Researcher: A glutamine sits on a helix of our target, a bacterial NUDIX hydrolase, facing a nanobody's binding loops.

The target sequence is: MHDYPYHIVAVMGVVTNSEGRILLVKTERRGWEPLGGQVEAGENLIEALQREILEESGCTVTVDKLVGVYSNPAPPPKLIFAFSCSHAAGEPQPSHETSDAGWFTPEEALQMVVHQPQHVRLRDVLSHNESIIYRSYTTNPYQVLYEKRF

The starting nanobody is: QVQLVESGGGSVQAGGSLRLSCAASGNTNGVIAVGWFRQAPGKEREGVAALGIANGKTYYADSVKGRFTVSLDNAKNTVYLQMNSLKPEDTALYYCAAAERPAGGRYLEPSSYDYWGQGTQVTVSA

In silico complex, binder last:
């Protein structure tokens, strides 16, 4: 069996309820963050995002728009897809992977998400109009290598 | 749990400078803001300076604006308070604090903070 070059593929969702508040969860690794996780074999991006949101918070959502595609080419390489989502059902609850969950205003959410790559992606989704953002970046330190809107 | 330990306090004559440090340990990944507070004898604890981690925005009490600077070294999990042009009125026990919840812009309010250090004394003689 040949090893193919591979990326970690992940999805992120910014979930908004009918009051315009944003769903965040709290993890030991990142603190407060938007919902998401890695895509598993046998599921598409939408399925992965809905699964991760349910597992992390107990909530179901509709996935509305693709907002951005984010590429970190440094090992281990990552390809992240960010979506806007609408809350459909369930009350936010912590899980075995998250220590807290809740609804916050957009302004509060931007103060709470301190991990810089996630903060910037959150801002992209909150300010999204019609263009899709492509951004390549590194971490440690965070640097933008290339950015274009489509 | 977050533990905060202040250092750098001491005695200095008016017009002098001091730099306070606050080393944070434990799981700091959920901290969204850090602040410096002070309490002089017979007075209530008051906010001095604060910093929002996500956007780097700083807040200062009017009495210290232009003289004090708050900063953060993420690599060292350490918050600094640079105090210049010190006055006898700055004499107080100085505390470092960390918040894990949004404060609605009230980052100089003690009630906005979840974790506190034990304090370091600053004494400014005339």

How do they meet?

Modeller: All structures and binding outcomes here are computed, and none is measured. Numbering is sequential along each chain, without an antibody scheme. The glutamine is target Gln111, hydrogen-bonded to binder Tyr107 in CDR3. Binder Ile32, Ile53, Ala54 and Pro102 cover a patch formed by target Glu108, Gln111, Met112 and Val114. Binder Asn27 and Asn29 hydrogen-bond to a target loop, and binder Glu100 forms a salt bridge with target Lys26. This design is our initial reference.

Researcher: The first trial changes binder Asn29 to Ser, Ile32 to Ala, Pro102 to Ala and Tyr107 to Trp. What happens?

Modeller: It is predicted to bind much more weakly, with no reliable pose. Shrinking binder Ile32 and Pro102 probably uncovers target Met112, but all four positions made contacts, so none can be singled out.

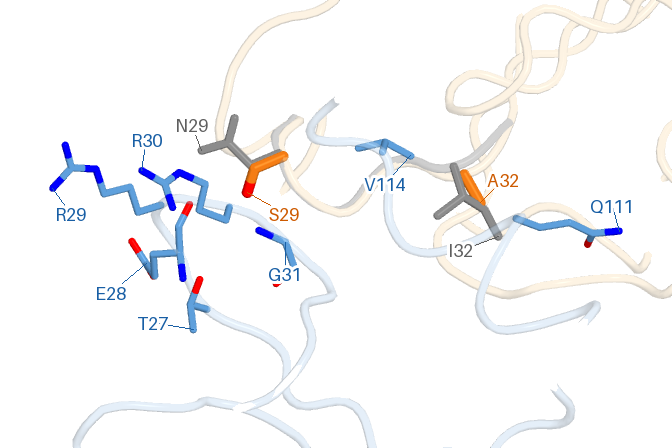
Asn29 to Ser and Ile32 to Ala, overlaid on the earlier pose near target Arg29 and Val114, with old side chains gray, new ones orange and target residues blue. In every panel, a dashed line is a polar contact in that particular model; the text counts only contacts that most of the models share.

Researcher: What about Gly30 to Lys, Ile32 to Asn, Ile53 to Val and Pro102 to Arg?

Modeller: Predicted binding is greatly reduced, and the placement is uncertain. Binder Ile32 and Pro102 lay against target Met112, a greasy side chain that may suit polar replacements poorly.

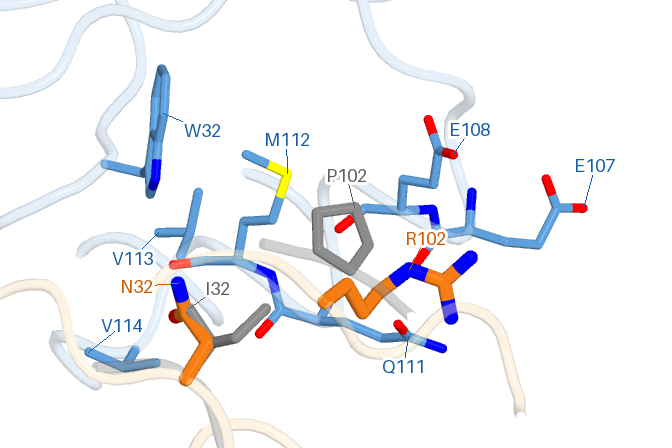
Pro102 to Arg and Ile32 to Asn, overlaid on the earlier pose near target Glu108, Met112 and Val114.

Researcher: And Gly30 to Ser with Gly52 to Ala?

Modeller: The pair is expected to hurt, and no dependable pose emerges. Binder Gly30 only grazed the target and Gly52, in CDR2, had no lasting contact, so the contacts don't explain it.

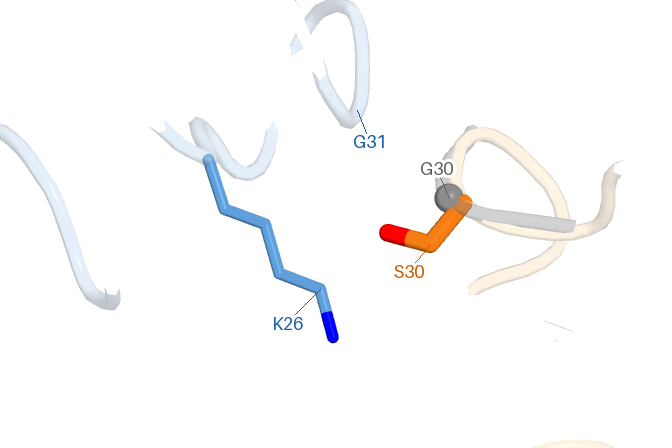
Gly30 to Ser beside target Lys26 and Gly31.

Researcher: Suppose Gly30 to Ser comes with Ala99 to Gly, Gly104 to Leu and Arg106 to Lys.

Modeller: That design is predicted to bind more tightly, and becomes the reference. Binder Gly104 had no stable contact, whereas Leu104 rests against target Glu107 and Glu108, plausibly on their carbon stems. The backbones of binder Ala103 and Leu104 now hydrogen-bond to target Gln111, though binder Glu100 loses a backbone bond to target Trp32. Leucine is the likeliest contributor, since the other new residues touch little or nothing, but it isn't isolated.

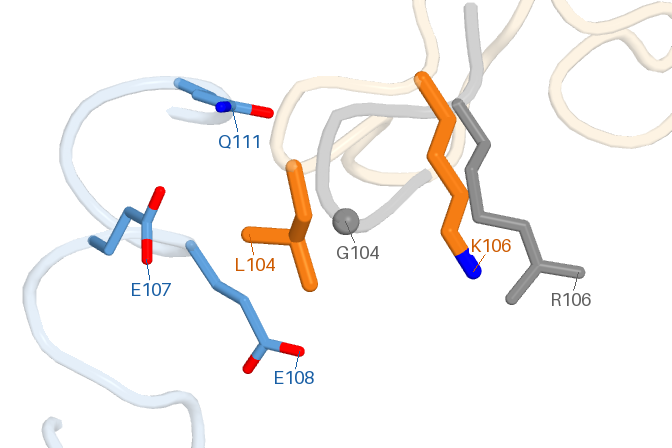
Gly104 to Leu and Arg106 to Lys, with target Glu107, Glu108 and Gln111.

Researcher: From there, Asn27 to Glu and Gly105 to Ser?

Modeller: Predicted binding is sharply reduced, with no trustworthy pose. In this reference, binder Asn27 only brushes target Glu28, and binder Gly105 brushes target Gln111. Repulsion between the glutamates is one possible cause.

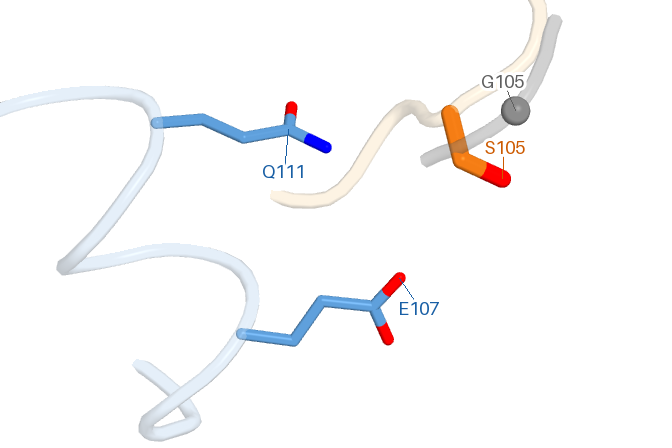
Gly105 to Ser, overlaid on the earlier pose near target Glu107 and Gln111.

Researcher: How about Ile32 to Leu, Ala54 to Leu, Pro102 to Arg and Tyr107 to Trp?

Modeller: These are expected to hurt badly, and the complex is left undefined. The original residues all met the target between Glu108 and Val114, where bulkier or differently branched side chains may not fit.

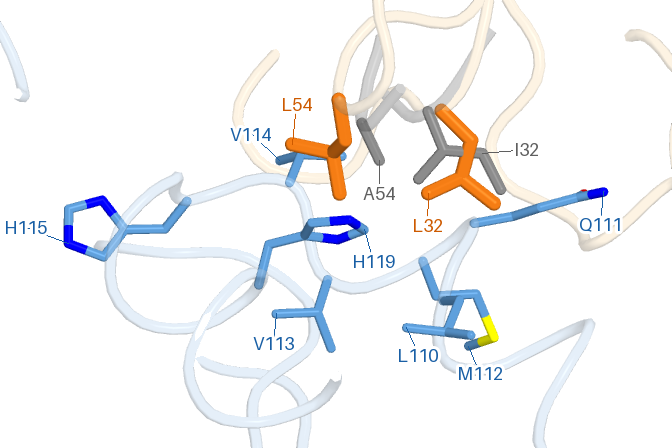
Ala54 to Leu and Ile32 to Leu, overlaid on the earlier pose near target Gln111, Met112 and Val114.

Researcher: What do Ala103 to Asp and Leu104 to Phe do?

Modeller: The variant is predicted to bind far more weakly, without a credible pose. Both positions bonded to target Gln111 through their backbones. Aspartate brings negative charge near target Glu107 and Glu108, and a rigid ring may not settle where leucine did.

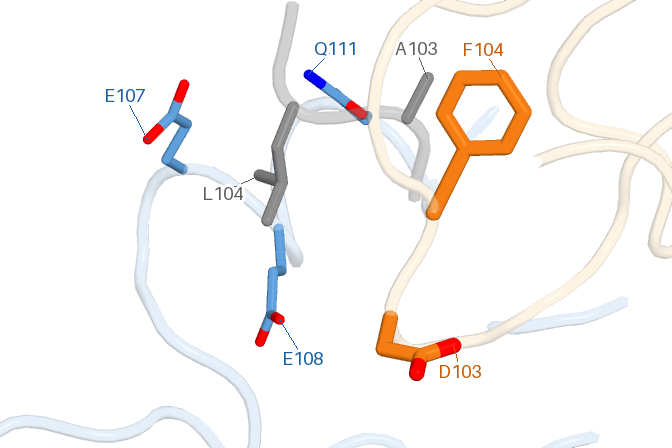
Ala103 to Asp and Leu104 to Phe, overlaid on the earlier pose near target Glu107, Glu108 and Gln111.

Researcher: In CDR1, what of Asn27 to His and Asn29 to Leu?

Modeller: Predicted binding is heavily reduced, and the pose is unresolved. Binder Asn27 contributed little contact, but Asn29 hydrogen-bonded to the backbone of target Glu28 and Arg29, which leucine's side chain cannot do.

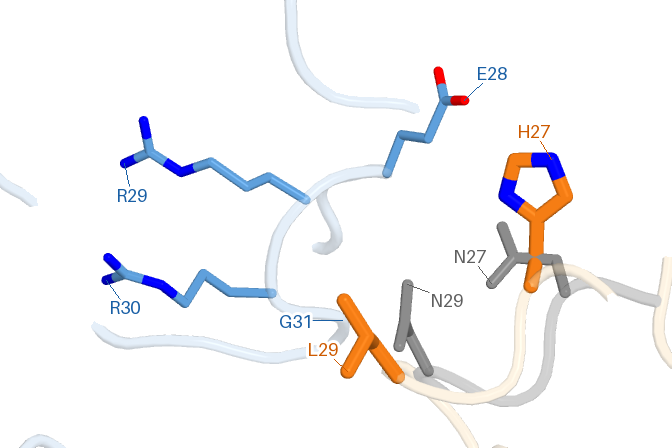
Asn29 to Leu and Asn27 to His beside target Glu28, Arg29 and Arg30.

Researcher: And Ile53 to Thr with Tyr107 to Val?

Modeller: This one is predicted to bind much more weakly. Binder Ile53 leaned on target Val114, which the smaller, more polar threonine hardly reaches. Valine loses the tyrosine's contact with target Gln111, and the backbone bonds from binder Ala103 and Leu104 vanish too, suggesting these contacts support one another.

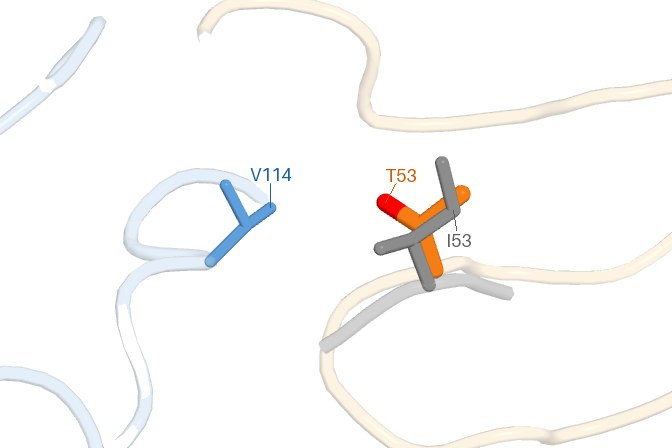
Ile53 to Thr beside target Val114.

Researcher: What if we take Pro102 to His and Leu104 to His?

Modeller: That is expected to hurt greatly, and no convincing pose results. The old binder residues covered target Glu107, Glu108 and Met112. Polar rings probably fit that surface less well, and losing proline may loosen the loop.

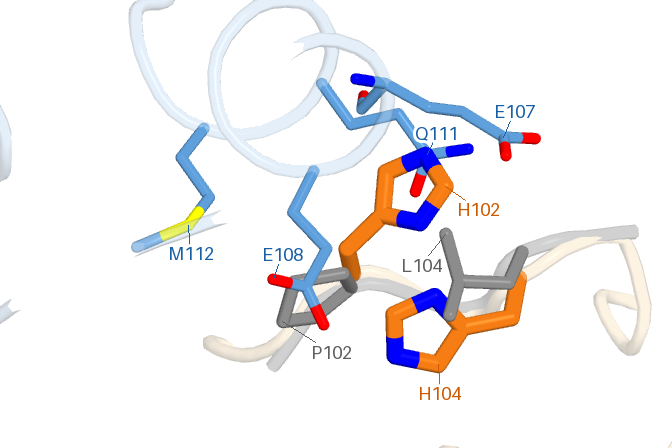
Pro102 to His and Leu104 to His, overlaid on the earlier pose near target Glu107, Glu108 and Met112.

Researcher: How do Asn55 to Ile and Gly105 to Asp fare?

Modeller: Predicted binding is improved, and both carry into the new reference. Binder Asn55 made no persistent contact, while isoleucine lightly touches target Leu110, His119 and Arg123. Binder Asp105 gives up glycine's faint touch on target Gln111, and binder Tyr107 now also packs against that glutamine. Extra nonpolar contact may help, though the changes are subtle and the credit can't be divided.

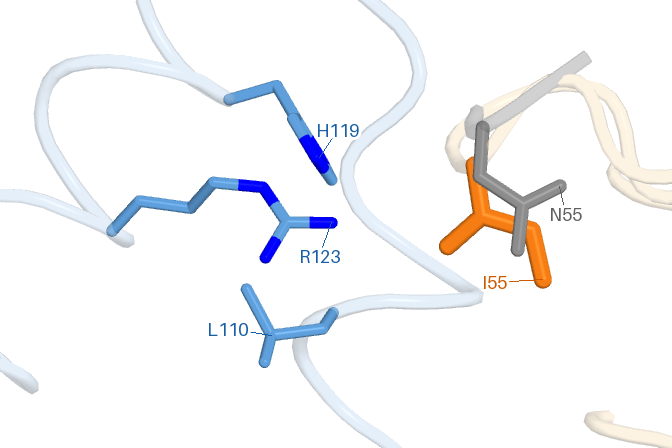
Asn55 to Ile beside target Leu110, His119 and Arg123.

Researcher: Then Gly52 to Leu and Leu104 to Gly?

Modeller: The design is predicted to bind far more weakly. Binder Leu52 gains contact with target Gln111, but Gly104 loses all of leucine's contacts. Binder Ala103 also loses its bond to target Gln111, and binder Tyr107 its packing there. This fits the idea that Leu104 holds CDR3 against the helix.

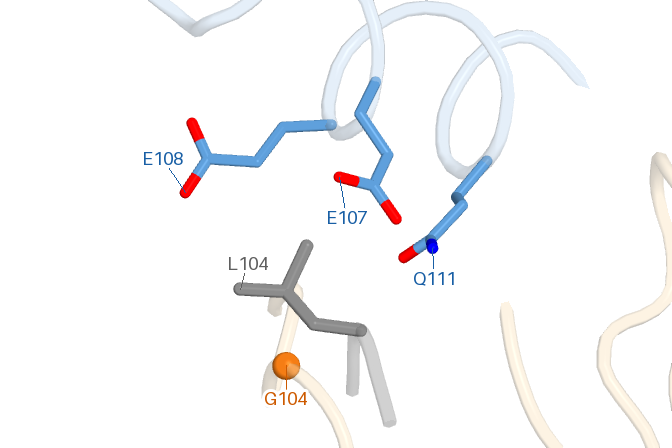
Leu104 to Gly beside target Glu107, Glu108 and Gln111.

Researcher: What about Asn29 to Leu with Ser30 to His?

Modeller: Predicted binding is strongly reduced. Binder Leu29 still lies along the target loop but lacks asparagine's hydrogen bonds. Binder His30 presses on target Lys26, which serine only skimmed, and may displace binder Glu100, whose salt bridge disappears. Binder Ile55 gains contact with target Gln111, while binder Ile53 leaves target Val114.

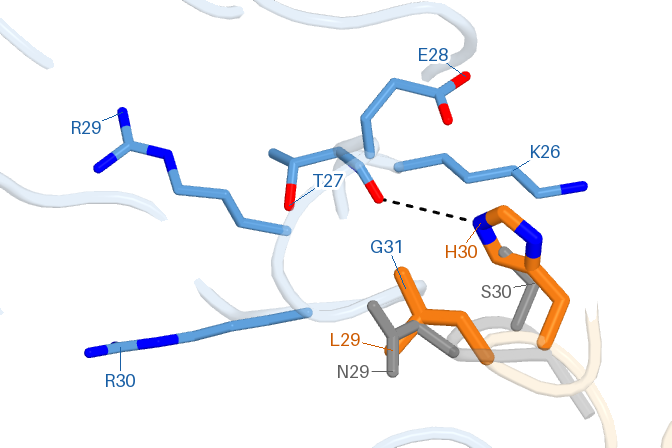
Asn29 to Leu and Ser30 to His, with target Lys26 through Gly31.

Researcher: And Ser30 to Asp with Ala54 to Leu?

Modeller: They are expected to hurt severely, leaving the placement in doubt. Binder Ser30 was peripheral, whereas Ala54 nestled against target Gln111 and Val114. Leucine may overfill that space, though the aspartate could also matter.

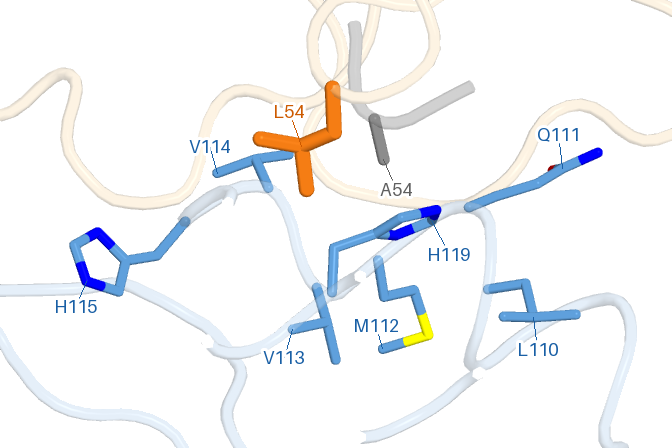
Ala54 to Leu, overlaid on the earlier pose near target Gln111, Val114 and His119.

Researcher: What comes of Pro102 to Gly and Tyr107 to Thr?

Modeller: Predicted binding is reduced. Neither smaller residue keeps its contacts, proline's with target Glu108 and Met112 or tyrosine's with target Gln111. Binder Leu104 shifts from target Glu107 toward Gln111, and both backbone bonds to that glutamine go, as if CDR3 has slipped.

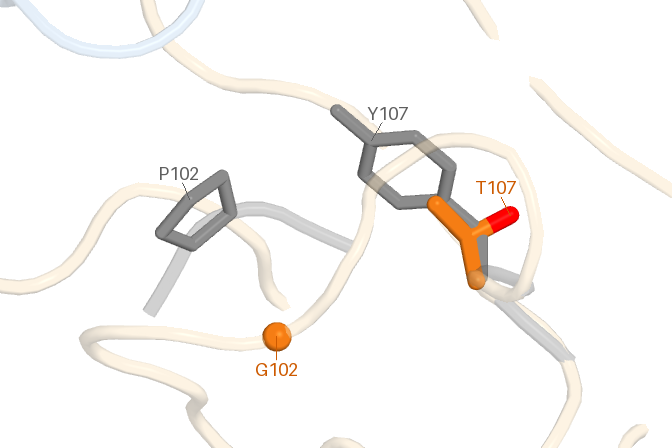
Pro102 to Gly and Tyr107 to Thr, with the old binder overlaid on the new pose and no target residue near enough to draw.

Researcher: Consider Ile32 to Val and Leu104 to Gln.

Modeller: That variant is predicted to bind much more weakly. Binder Val32 still meets target Met112 and Val114. Binder Gln104 keeps the backbone bond but trades leucine's packing for a hydrogen bond to target Glu108, and binder Tyr107 stops packing against target Gln111. An exposed hydrogen bond competes with water, so it may be a poor exchange.

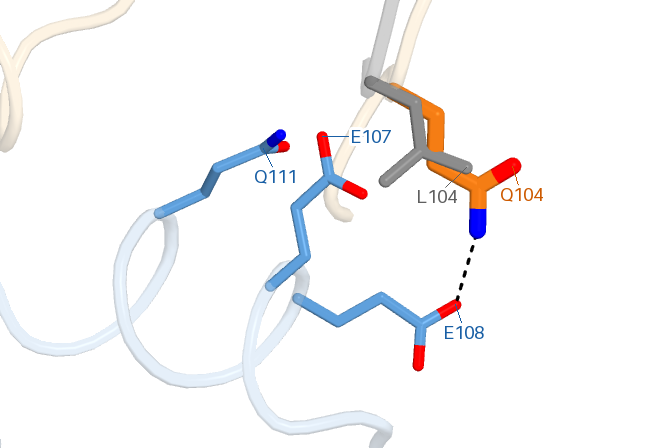
Leu104 to Gln beside target Glu107, Glu108 and Gln111.

Researcher: What about Tyr107 to Phe and Pro110 to Ala?

Modeller: The pair is expected to help, and this design becomes the reference. Binder Phe107 loses the hydrogen bond to target Gln111 but keeps the ring against it, and binder Ile55 now packs there too. The hydroxyl thus seems dispensable. Binder position 110 stays off the target, though it could affect the loop's shape.

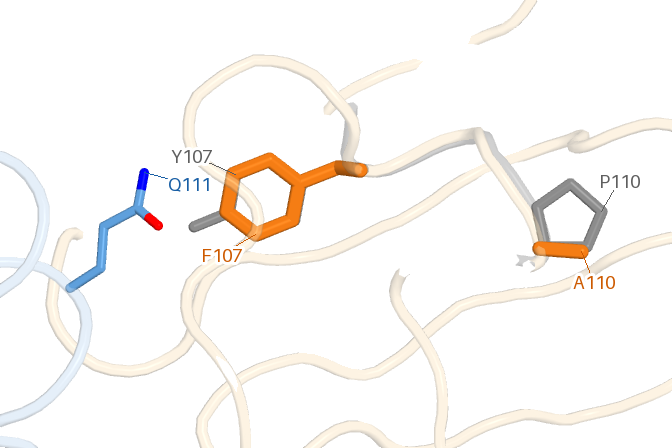
Tyr107 to Phe and Pro110 to Ala, with target Gln111.

Researcher: And Gly52 to Ala with Phe107 to Tyr?

Modeller: Predicted binding is reduced. Binder Tyr107 regains its hydrogen bond to target Gln111 and keeps the packing, while Ala52, like glycine, makes no lasting contact. The contacts don't explain the loss. Every trial replacing binder Gly52 fares worse, hinting that CDR2 needs glycine there, though that substitution never comes alone.

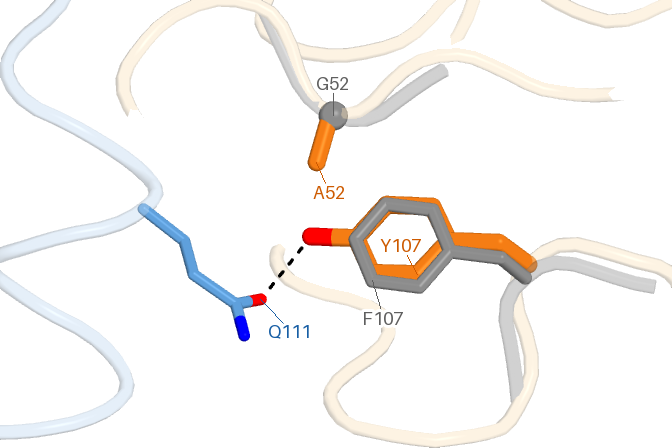
Phe107 to Tyr and Gly52 to Ala, with target Gln111.

Researcher: Which design is best overall?

Modeller: The reference carrying binder Ser30, Ile55, Gly99, Leu104, Asp105, Lys106, Phe107 and Ala110. It is predicted to bind far more tightly than the start, with moderate confidence in its interface.

Its sequence is: QVQLVESGGGSVQAGGSLRLSCAASGNTNSVIAVGWFRQAPGKEREGVAALGIAIGKTYYADSVKGRFTVSLDNAKNTVYLQMNSLKPEDTALYYCAAGERPALDKFLEASSYDYWGQGTQVTVSA

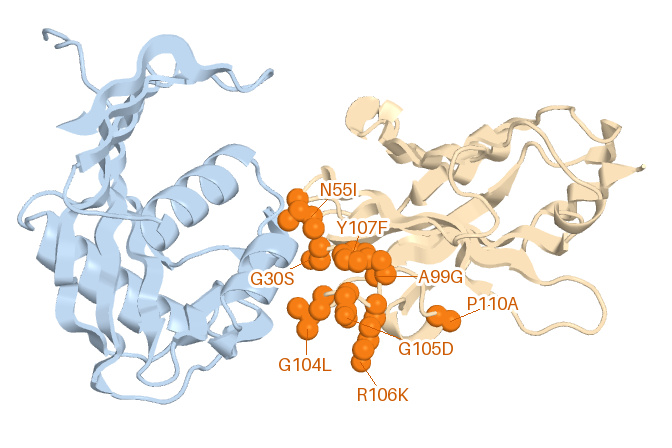
The whole final complex, with the target pale blue, the binder pale orange and side chains that differ from the start as orange spheres.

Researcher: So what does this target want from a binder?

Modeller: The predictions favor surrounding target Gln111, with backbone hydrogen bonds from binder Ala103 and Leu104 and packing from Ile55 and a ring at 107, best seen with phenylalanine. They favor leucine at binder 104 against target Glu107 and Glu108, and closely fitting nonpolar residues, binder Ile32, Ile53, Ala54 and Pro102, over target Met112 and Val114. On the polar side, they keep binder Asn29 bonded to the target loop and binder Glu100 paired with target Lys26.

They disfavor polar replacements at binder 32, 53, 102 and 104, small side chains at 107, extra bulk at 30 or 54, and losing Gly52. Since the substitutions all come in groups, each preference is an inference.